# Designing a minibinder for a DUF3606 domain-containing protein

The target is a DUF3606 domain-containing protein from Alphaproteobacteria.

Target sequence: MAARQPIATAPKDGSKVTVYWTDGNGVMNESIAQYRSAERLKALGGDVDPNDIGWWAAIDGHTQKKIDPTSWRPASGDDDDDS

Starting binder sequence: QAALRALRDILMDRNEYVDVQYRSNLRKLSVEELREYIEIANKLEEELLERARAVPHPRAERLIREIEERFEELREYIRRIIREKEQ

Every structure and binding effect here is inferred by computation rather than measured.

## 1. Asp13Tyr and Gln21Ile

Binder Asp13 forms salt bridges with target Lys16 and Arg40, while binder Gln21 hydrogen-bonds to the backbone of target Leu44. Does the Asp13Tyr, Gln21Ile candidate show enhanced affinity over the starting design?

No, predicted affinity is greatly diminished, and no reliable pose emerges. Tyrosine lacks the charge and isoleucine the hydrogen-bonding group, so either loss could be responsible.

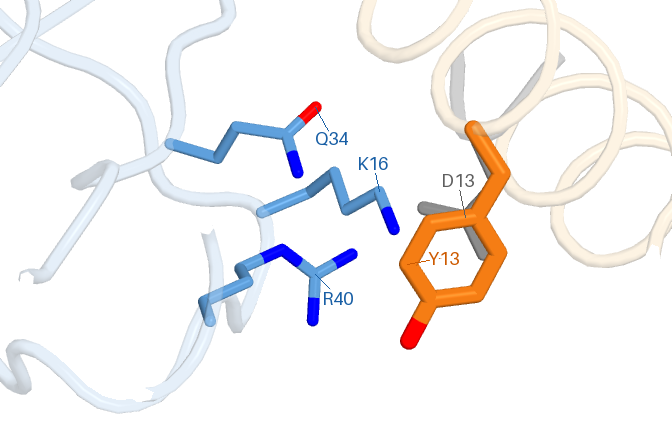
Asp13Tyr, overlaid on the earlier pose near target Lys16, Gln34 and Arg40, with the old side chain gray, the new orange and target residues blue. In every panel, a dashed line is a polar contact in that particular model; a bond that most other predictions lack is treated as absent in the text.

## 2. Leu11Gln and Ser30Asp

Binder Leu11 rests against target Gly61; binder Ser30, in a loop, has no lasting contact. Would you expect Leu11Gln with Ser30Asp to destabilise the complex?

No, the complex is predicted to be stabilised, and this candidate becomes the working design. Glutamine keeps the same contact and aspartate gains none, so the contacts leave the improvement unexplained.

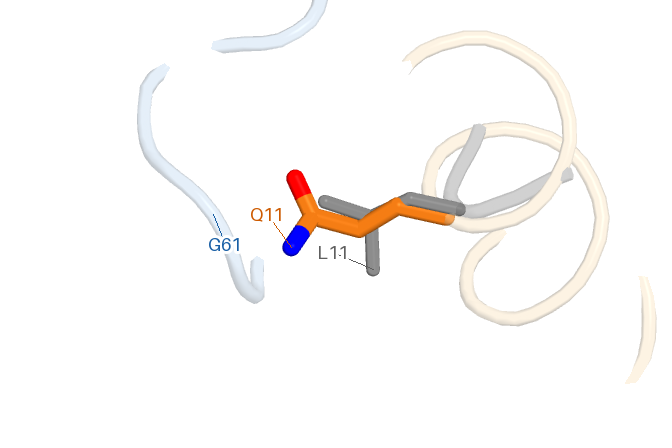
Leu11Gln beside target Gly61.

## 3. Met12Trp and Ser24Asn

Binder Met12 nestles among target Lys16, Ile32, Ala33 and Ala58, and binder Ser24 hydrogen-bonds to the backbone of target Asp47. Does Met12Trp with Ser24Asn impair binding?

Yes, modelled binding is severely impaired. Tryptophan additionally reaches target Gln34 and Ala57, and asparagine target Gly45 and Gly46. However, binder Asp13 loses its salt bridge to target Arg40, and binder Gln11 and Arg14 release target Gly61. The bulky ring may displace the first helix, though neither edit is tested alone.

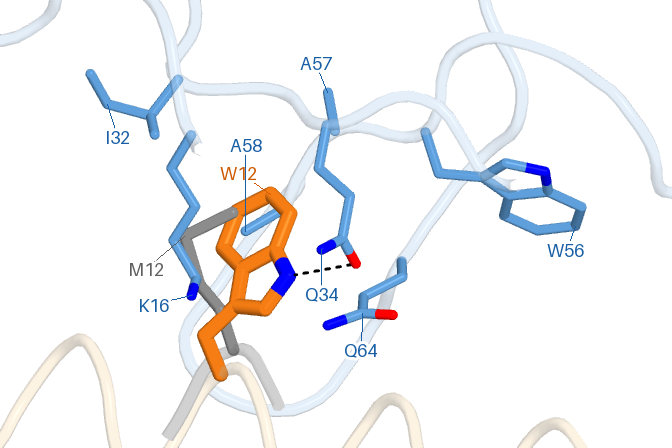
Met12Trp among target Lys16, Ile32, Gln34 and Ala58.

## 4. Ile40Ser and Leu44Asp

On the binder's second helix, Ile40 grazes target Leu44 and Gly45, and the binder's own Leu44 leans against target Leu44. Do Ile40Ser and Leu44Asp enhance affinity over the working design?

No, computed affinity falls sharply. Neither new residue holds a target contact, and binder Tyr17 and Val20 lose packing too. Small polar groups probably make poor neighbours for the target's greasy leucine.

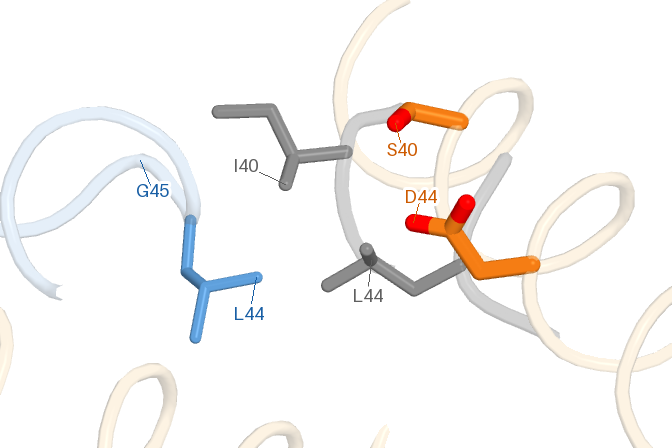
Ile40Ser and Leu44Asp opposite target Leu44 and Gly45.

## 5. Met12Tyr and Arg14Thr

Binder Met12 occupies the patch around target Ile32 and Ala58, while binder Arg14 hydrogen-bonds to the backbone of target Gly61. Would you expect Met12Tyr with Arg14Thr to destabilise the complex?

Yes, the prediction is a less stable complex. Tyrosine adds hydrogen bonds to the backbone of target Gln34 and Trp56, but threonine holds no contact, and binder Asp13 loses its bridge to target Arg40. That bridge also breaks in the tryptophan candidate, suggesting that rings here disturb their neighbours.

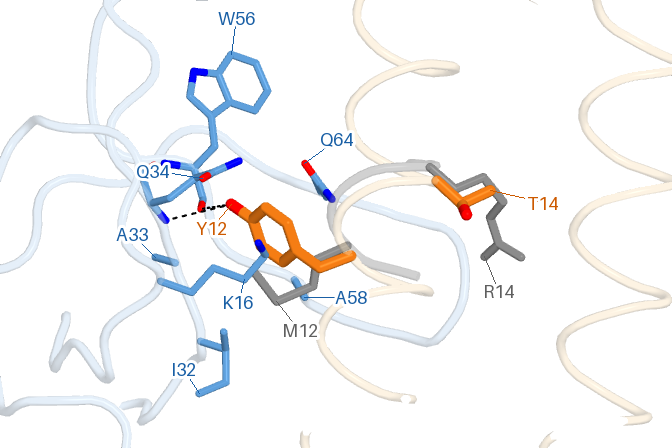
Met12Tyr and Arg14Thr, with target Ile32, Gln34, Trp56 and Ala58.

## 6. Gln1Lys and Arg14Met

The binder's terminal Gln1 has no regular partner, whereas its Arg14 bonds to target Gly61. Does Gln1Lys with Arg14Met impair binding?

Yes, predicted binding suffers badly. Lysine only brushes target Asp81, methionine loses the hydrogen bond, and the Leu44 residues of the two chains separate. Other bonds appear, including binder Glu66 to target His62, so the contacts do not readily explain so large a drop.

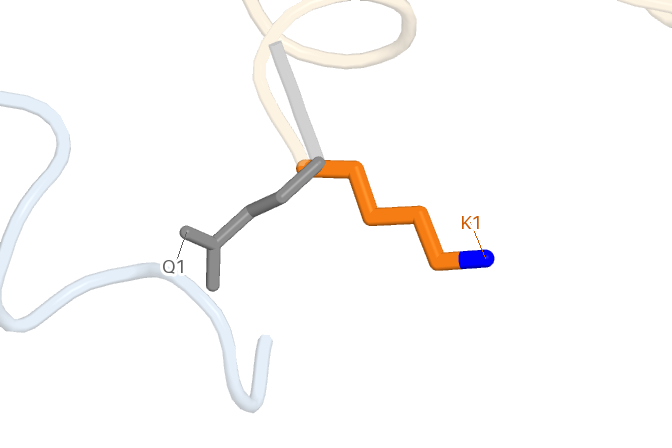
Gln1Lys, with the old binder overlaid on the new pose and no target residue near enough to draw.

## 7. Gln1Ser and Tyr17Val

Binder Tyr17 lies against target Leu44, and binder Gln1 remains unengaged. Does the Gln1Ser, Tyr17Val candidate show enhanced affinity?

Yes, predicted affinity is enhanced, and both edits join the working design. Serine skims target Asp79 and Asp82, and valine only grazes target Leu44. Binder Asp13 gains a hydrogen bond to target Gln34, and binder Val20 meets target Arg36. A smaller residue 17 may let the helix settle, although the credit could belong to either edit.

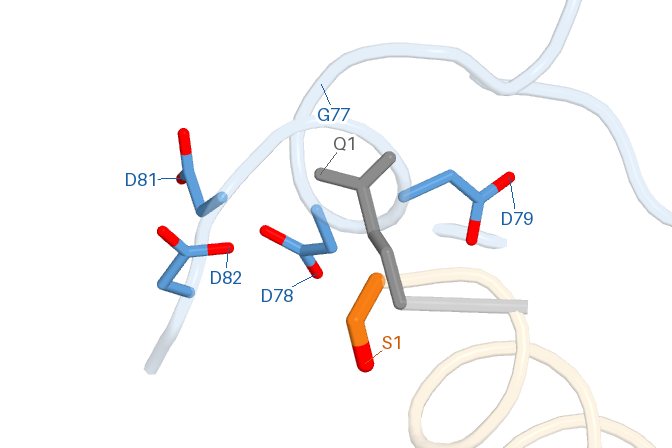
Gln1Ser near target Asp79, Asp81 and Asp82.

## 8. Met12Asn and Asn15Tyr

Binder Met12 covers target Ile32, Ala33 and Ala58. Binder Asn15 touches target His62 and Gln64 and hydrogen-bonds to the backbone of target Gly61. Would Met12Asn with Asn15Tyr destabilise the complex?

Yes, it is computed to be far less stable, with no dependable pose. Asparagine probably covers the nonpolar patch poorly, while tyrosine may be too large for its site beside the loop.

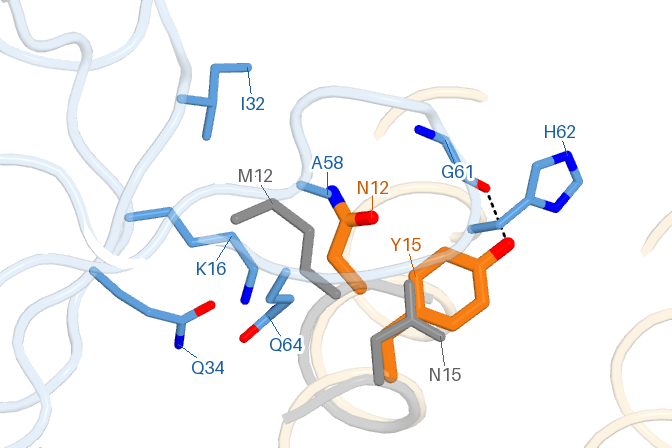
Met12Asn and Asn15Tyr, with target Ile32, Ala58, Gly61 and His62.

## 9. Tyr37Lys

Tyr37, on the binder's second helix, touches target Gly45 and hydrogen-bonds to its backbone. Does Tyr37Lys impair binding?

No, it improves predicted binding and enters the working design. Lysine retains both interactions, while binder Ser24 trades its bond to target Asp47 for contact with target Gly46. A flexible, positive side chain may better suit the backbone carbonyls and nearby acidic residues of this target loop.

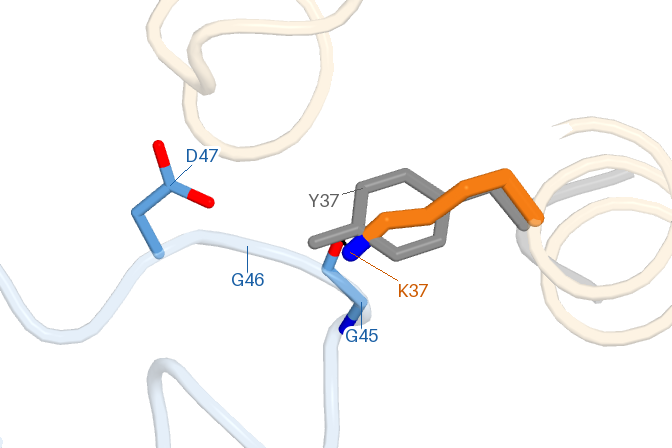
Tyr37Lys beside target Gly45, Gly46 and Asp47.

## 10. Val20Trp and Leu44Ile

Binder Val20 fits against target Arg36, Leu41 and Leu44, and binder Leu44 also meets target Leu44. Do Val20Trp and Leu44Ile enhance affinity?

No, expected affinity is much diminished. Isoleucine preserves its contact. Tryptophan leaves target Arg36 and spreads across target Gly46, Asp47, Val48 and Asp52, while binder Gln21 and Ser24 lose packing on that loop. The ring plausibly crowds a site sized for valine.

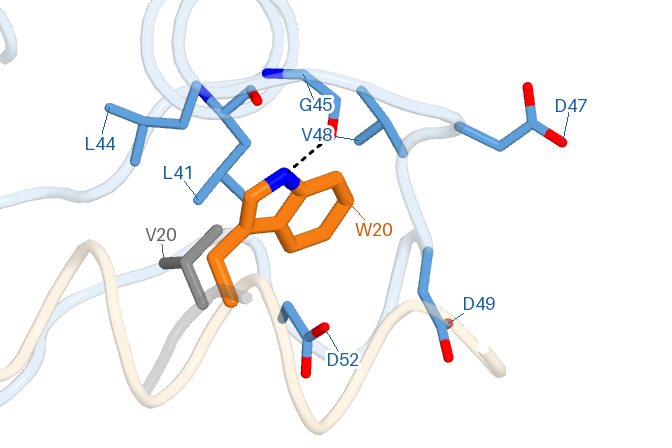
Val20Trp among target Leu41, Leu44, Val48 and Asp52.

## 11. Asn25Asp

The binder's loop residue Asn25 hydrogen-bonds through its backbone to target Asp47. Would you expect Asn25Asp to destabilise the complex?

No, modelled stability stays about the same, and the edit is not kept. The bond survives, presumably because it needs no particular side chain, although neighbouring binder Ser24 loses its packing.

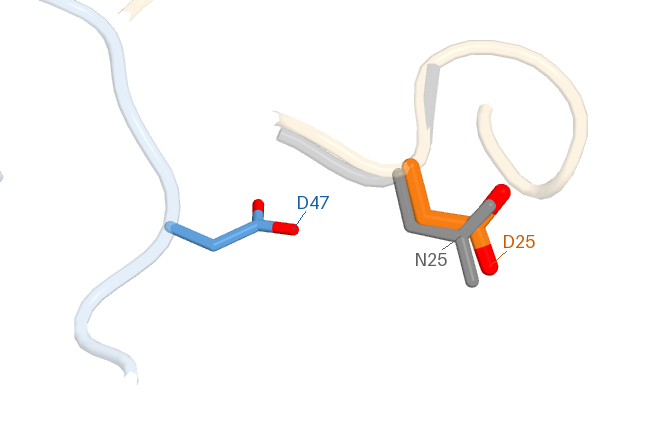
Asn25Asp next to target Asp47.

## 12. Asp13Glu and Asp19Ser

Binder Asp13 pairs with target Lys16 and Arg40 and hydrogen-bonds to target Gln34; binder Asp19 pairs with target Arg36. Does Asp13Glu with Asp19Ser impair binding?

Yes, binding is predicted to weaken. Glutamate makes only glancing contact with target Lys16 and Arg40, and serine offers target Arg36 a hydrogen bond instead of a salt bridge. Either edit may be costly, but position 13 seems to need the length of aspartate as well as its charge.

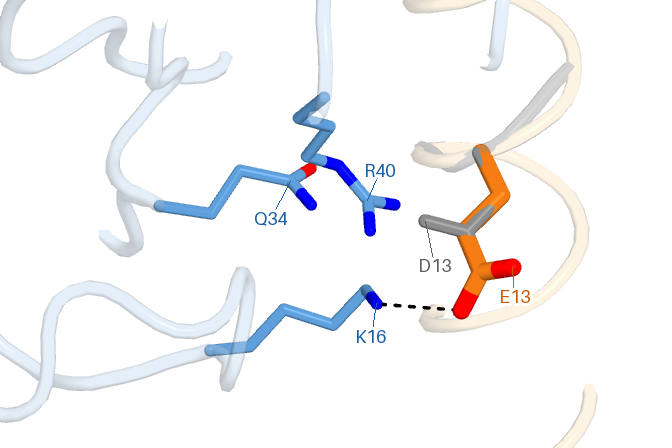
Asp13Glu with target Lys16, Gln34 and Arg40.

## 13. Leu4Asn and Arg14Thr

Binder Leu4 has no persistent contact, and binder Arg14 still bonds to target Gly61. Does the Leu4Asn, Arg14Thr candidate show enhanced affinity?

No, computed affinity is comparable, and the working design stands. Asparagine brushes target Asp82, threonine gives up the bond, and binder Glu66 gains one to target His62. Arginine's bond thus looks dispensable here, hinting that Met12Tyr is the costlier edit in candidate 5.

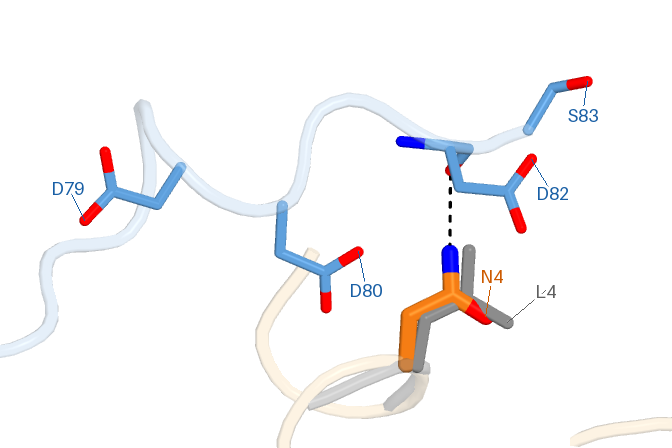
Leu4Asn near target Asp79, Asp80, Asp82 and Ser83.

## 14. Ile40Leu and Tyr77Arg

Binder Ile40 now rests on target Gly45, while Tyr77, on the binder's third helix, has no stable target partner. Would Ile40Leu with Tyr77Arg destabilise the complex?

No, predicted stability is about unchanged, and neither edit is retained. Leucine lightly touches target Ala43, Leu44 and Gly45, and arginine stays unengaged. A similar hydrophobic residue apparently serves at position 40.

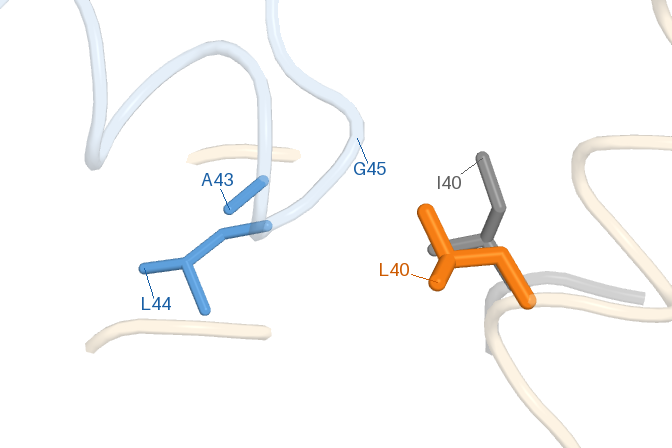
Ile40Leu opposite target Ala43, Leu44 and Gly45.

## 15. Glu16Thr and Gln21Leu

Binder Glu16 forms salt bridges with target Arg36 and Arg40, hydrogen-bonds to target Gln34 and touches target Leu44, whose backbone bonds to binder Gln21. Does Glu16Thr with Gln21Leu impair binding?

Yes, modelled binding is heavily impaired. Threonine manages only a hydrogen bond to target Gln64, and leucine touches target Gly45 without making glutamine's bond. Binder Asp13 also loses target Gln34 and Arg40. Collapse of this polar network is the likely cause.

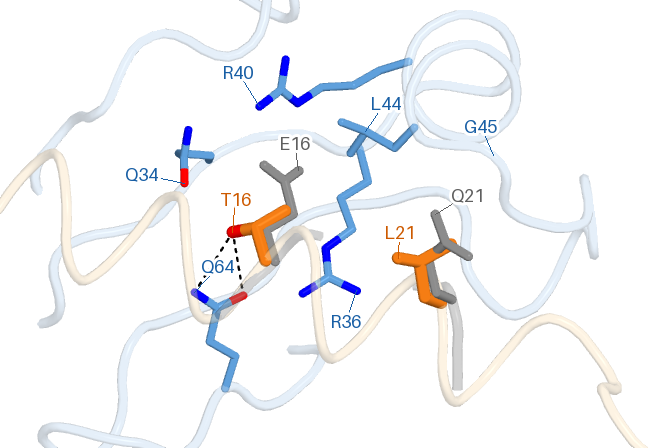
Glu16Thr and Gln21Leu, with target Gln34, Arg36, Arg40 and Leu44.

## 16. Val17Ile and Arg23Ile

Binder Val17 grazes target Leu44. Binder Arg23 lies on target Trp56, close to the like charge of target Arg36. Do Val17Ile and Arg23Ile enhance affinity?

No, predicted affinity drops steeply. Binder Ile17 still only grazes its partner, and binder Ile23 meets target Asp52 instead of Trp56. Arginine's packing may outweigh the repulsion, or added bulk at position 17 may shift the helix.

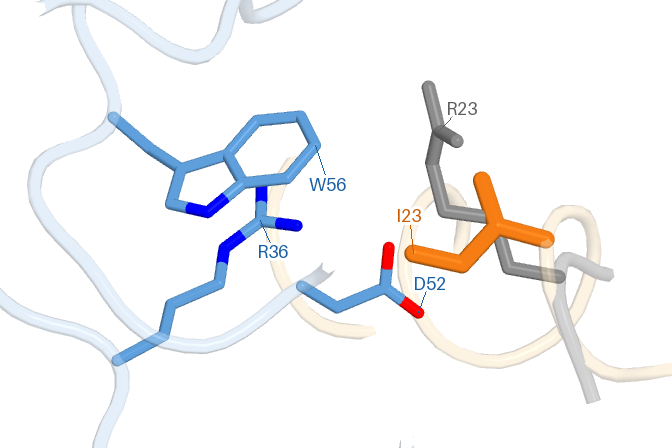
Arg23Ile among target Arg36, Asp52 and Trp56.

## 17. Arg8Met and Val20Leu

Binder Arg8 just reaches target Ile32, and binder Val20 sits against target Arg36, Leu41 and Leu44. Would you expect Arg8Met with Val20Leu to destabilise the complex?

Yes, strong destabilisation is predicted. Methionine settles on target Ile32, but leucine loses target Arg36, and binder Asp13 and Gln21 shed the same contacts as in the Val20Trp candidate. This again suggests limited room at position 20, though neither candidate isolates it.

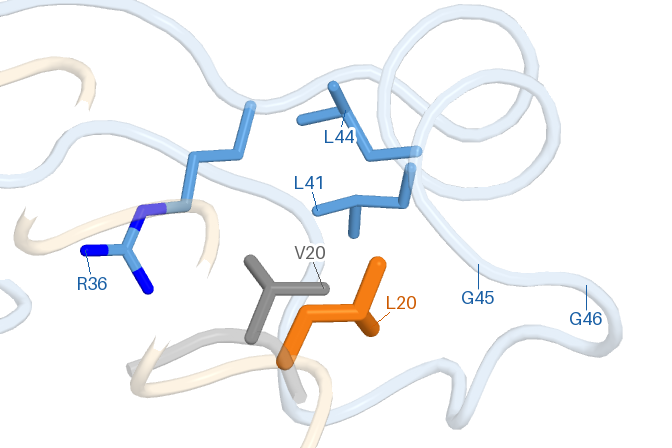
Val20Leu against target Arg36, Leu41 and Leu44.

## 18. Ser24Glu

Binder Ser24 tucks against target Gly46 and Asp47. Does Ser24Glu impair binding?

Yes, computed binding is impaired. Glutamate hydrogen-bonds to the backbone of target Asp47 but brings negative charge beside it, and binder Asn25 loses its bond to that residue. Repulsion probably outweighs the new bond.

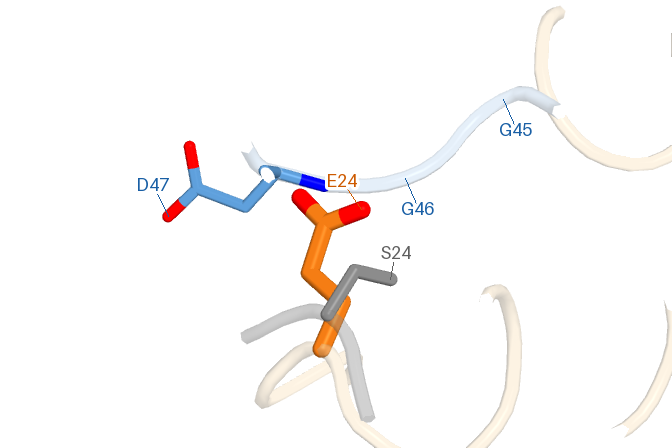
Ser24Glu beside target Gly45, Gly46 and Asp47.

## What does this target want from a binder?

The best design is candidate 9, carrying Gln1Ser, Leu11Gln, Tyr17Val, Ser30Asp and Tyr37Lys. It is predicted to bind far better than the start, with a confidently modelled interface.

Final binder sequence: SAALRALRDIQMDRNEVVDVQYRSNLRKLDVEELREKIEIANKLEEELLERARAVPHPRAERLIREIEERFEELREYIRRIIREKEQ

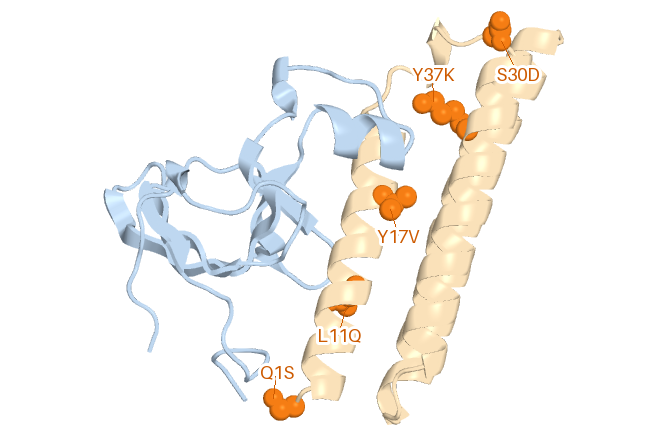
The final complex, with the target pale blue, the binder pale orange and changed side chains as orange spheres.

The predictions favor an interface carried by the binder's first helix. Its acidic Asp13, Glu16 and Asp19 face target Lys16, Arg36 and Arg40, while its flexible Met12 and compact Val20 cover nonpolar patches. Binder Asn15 and Gln21 supply hydrogen bonds to the target backbone, and binder Arg23 lies on target Trp56. On the second helix, the predictions favor lysine at 37 and hydrophobic residues at 40 and 44.

They disfavor rings at binder position 12, extra bulk at 20, negative charge at 24, and removing the acidic side chains or lengthening Asp13. Most of these preferences rest on paired edits and remain inferences, but additional contacts repeatedly fail to pay when they come at the expense of existing ones.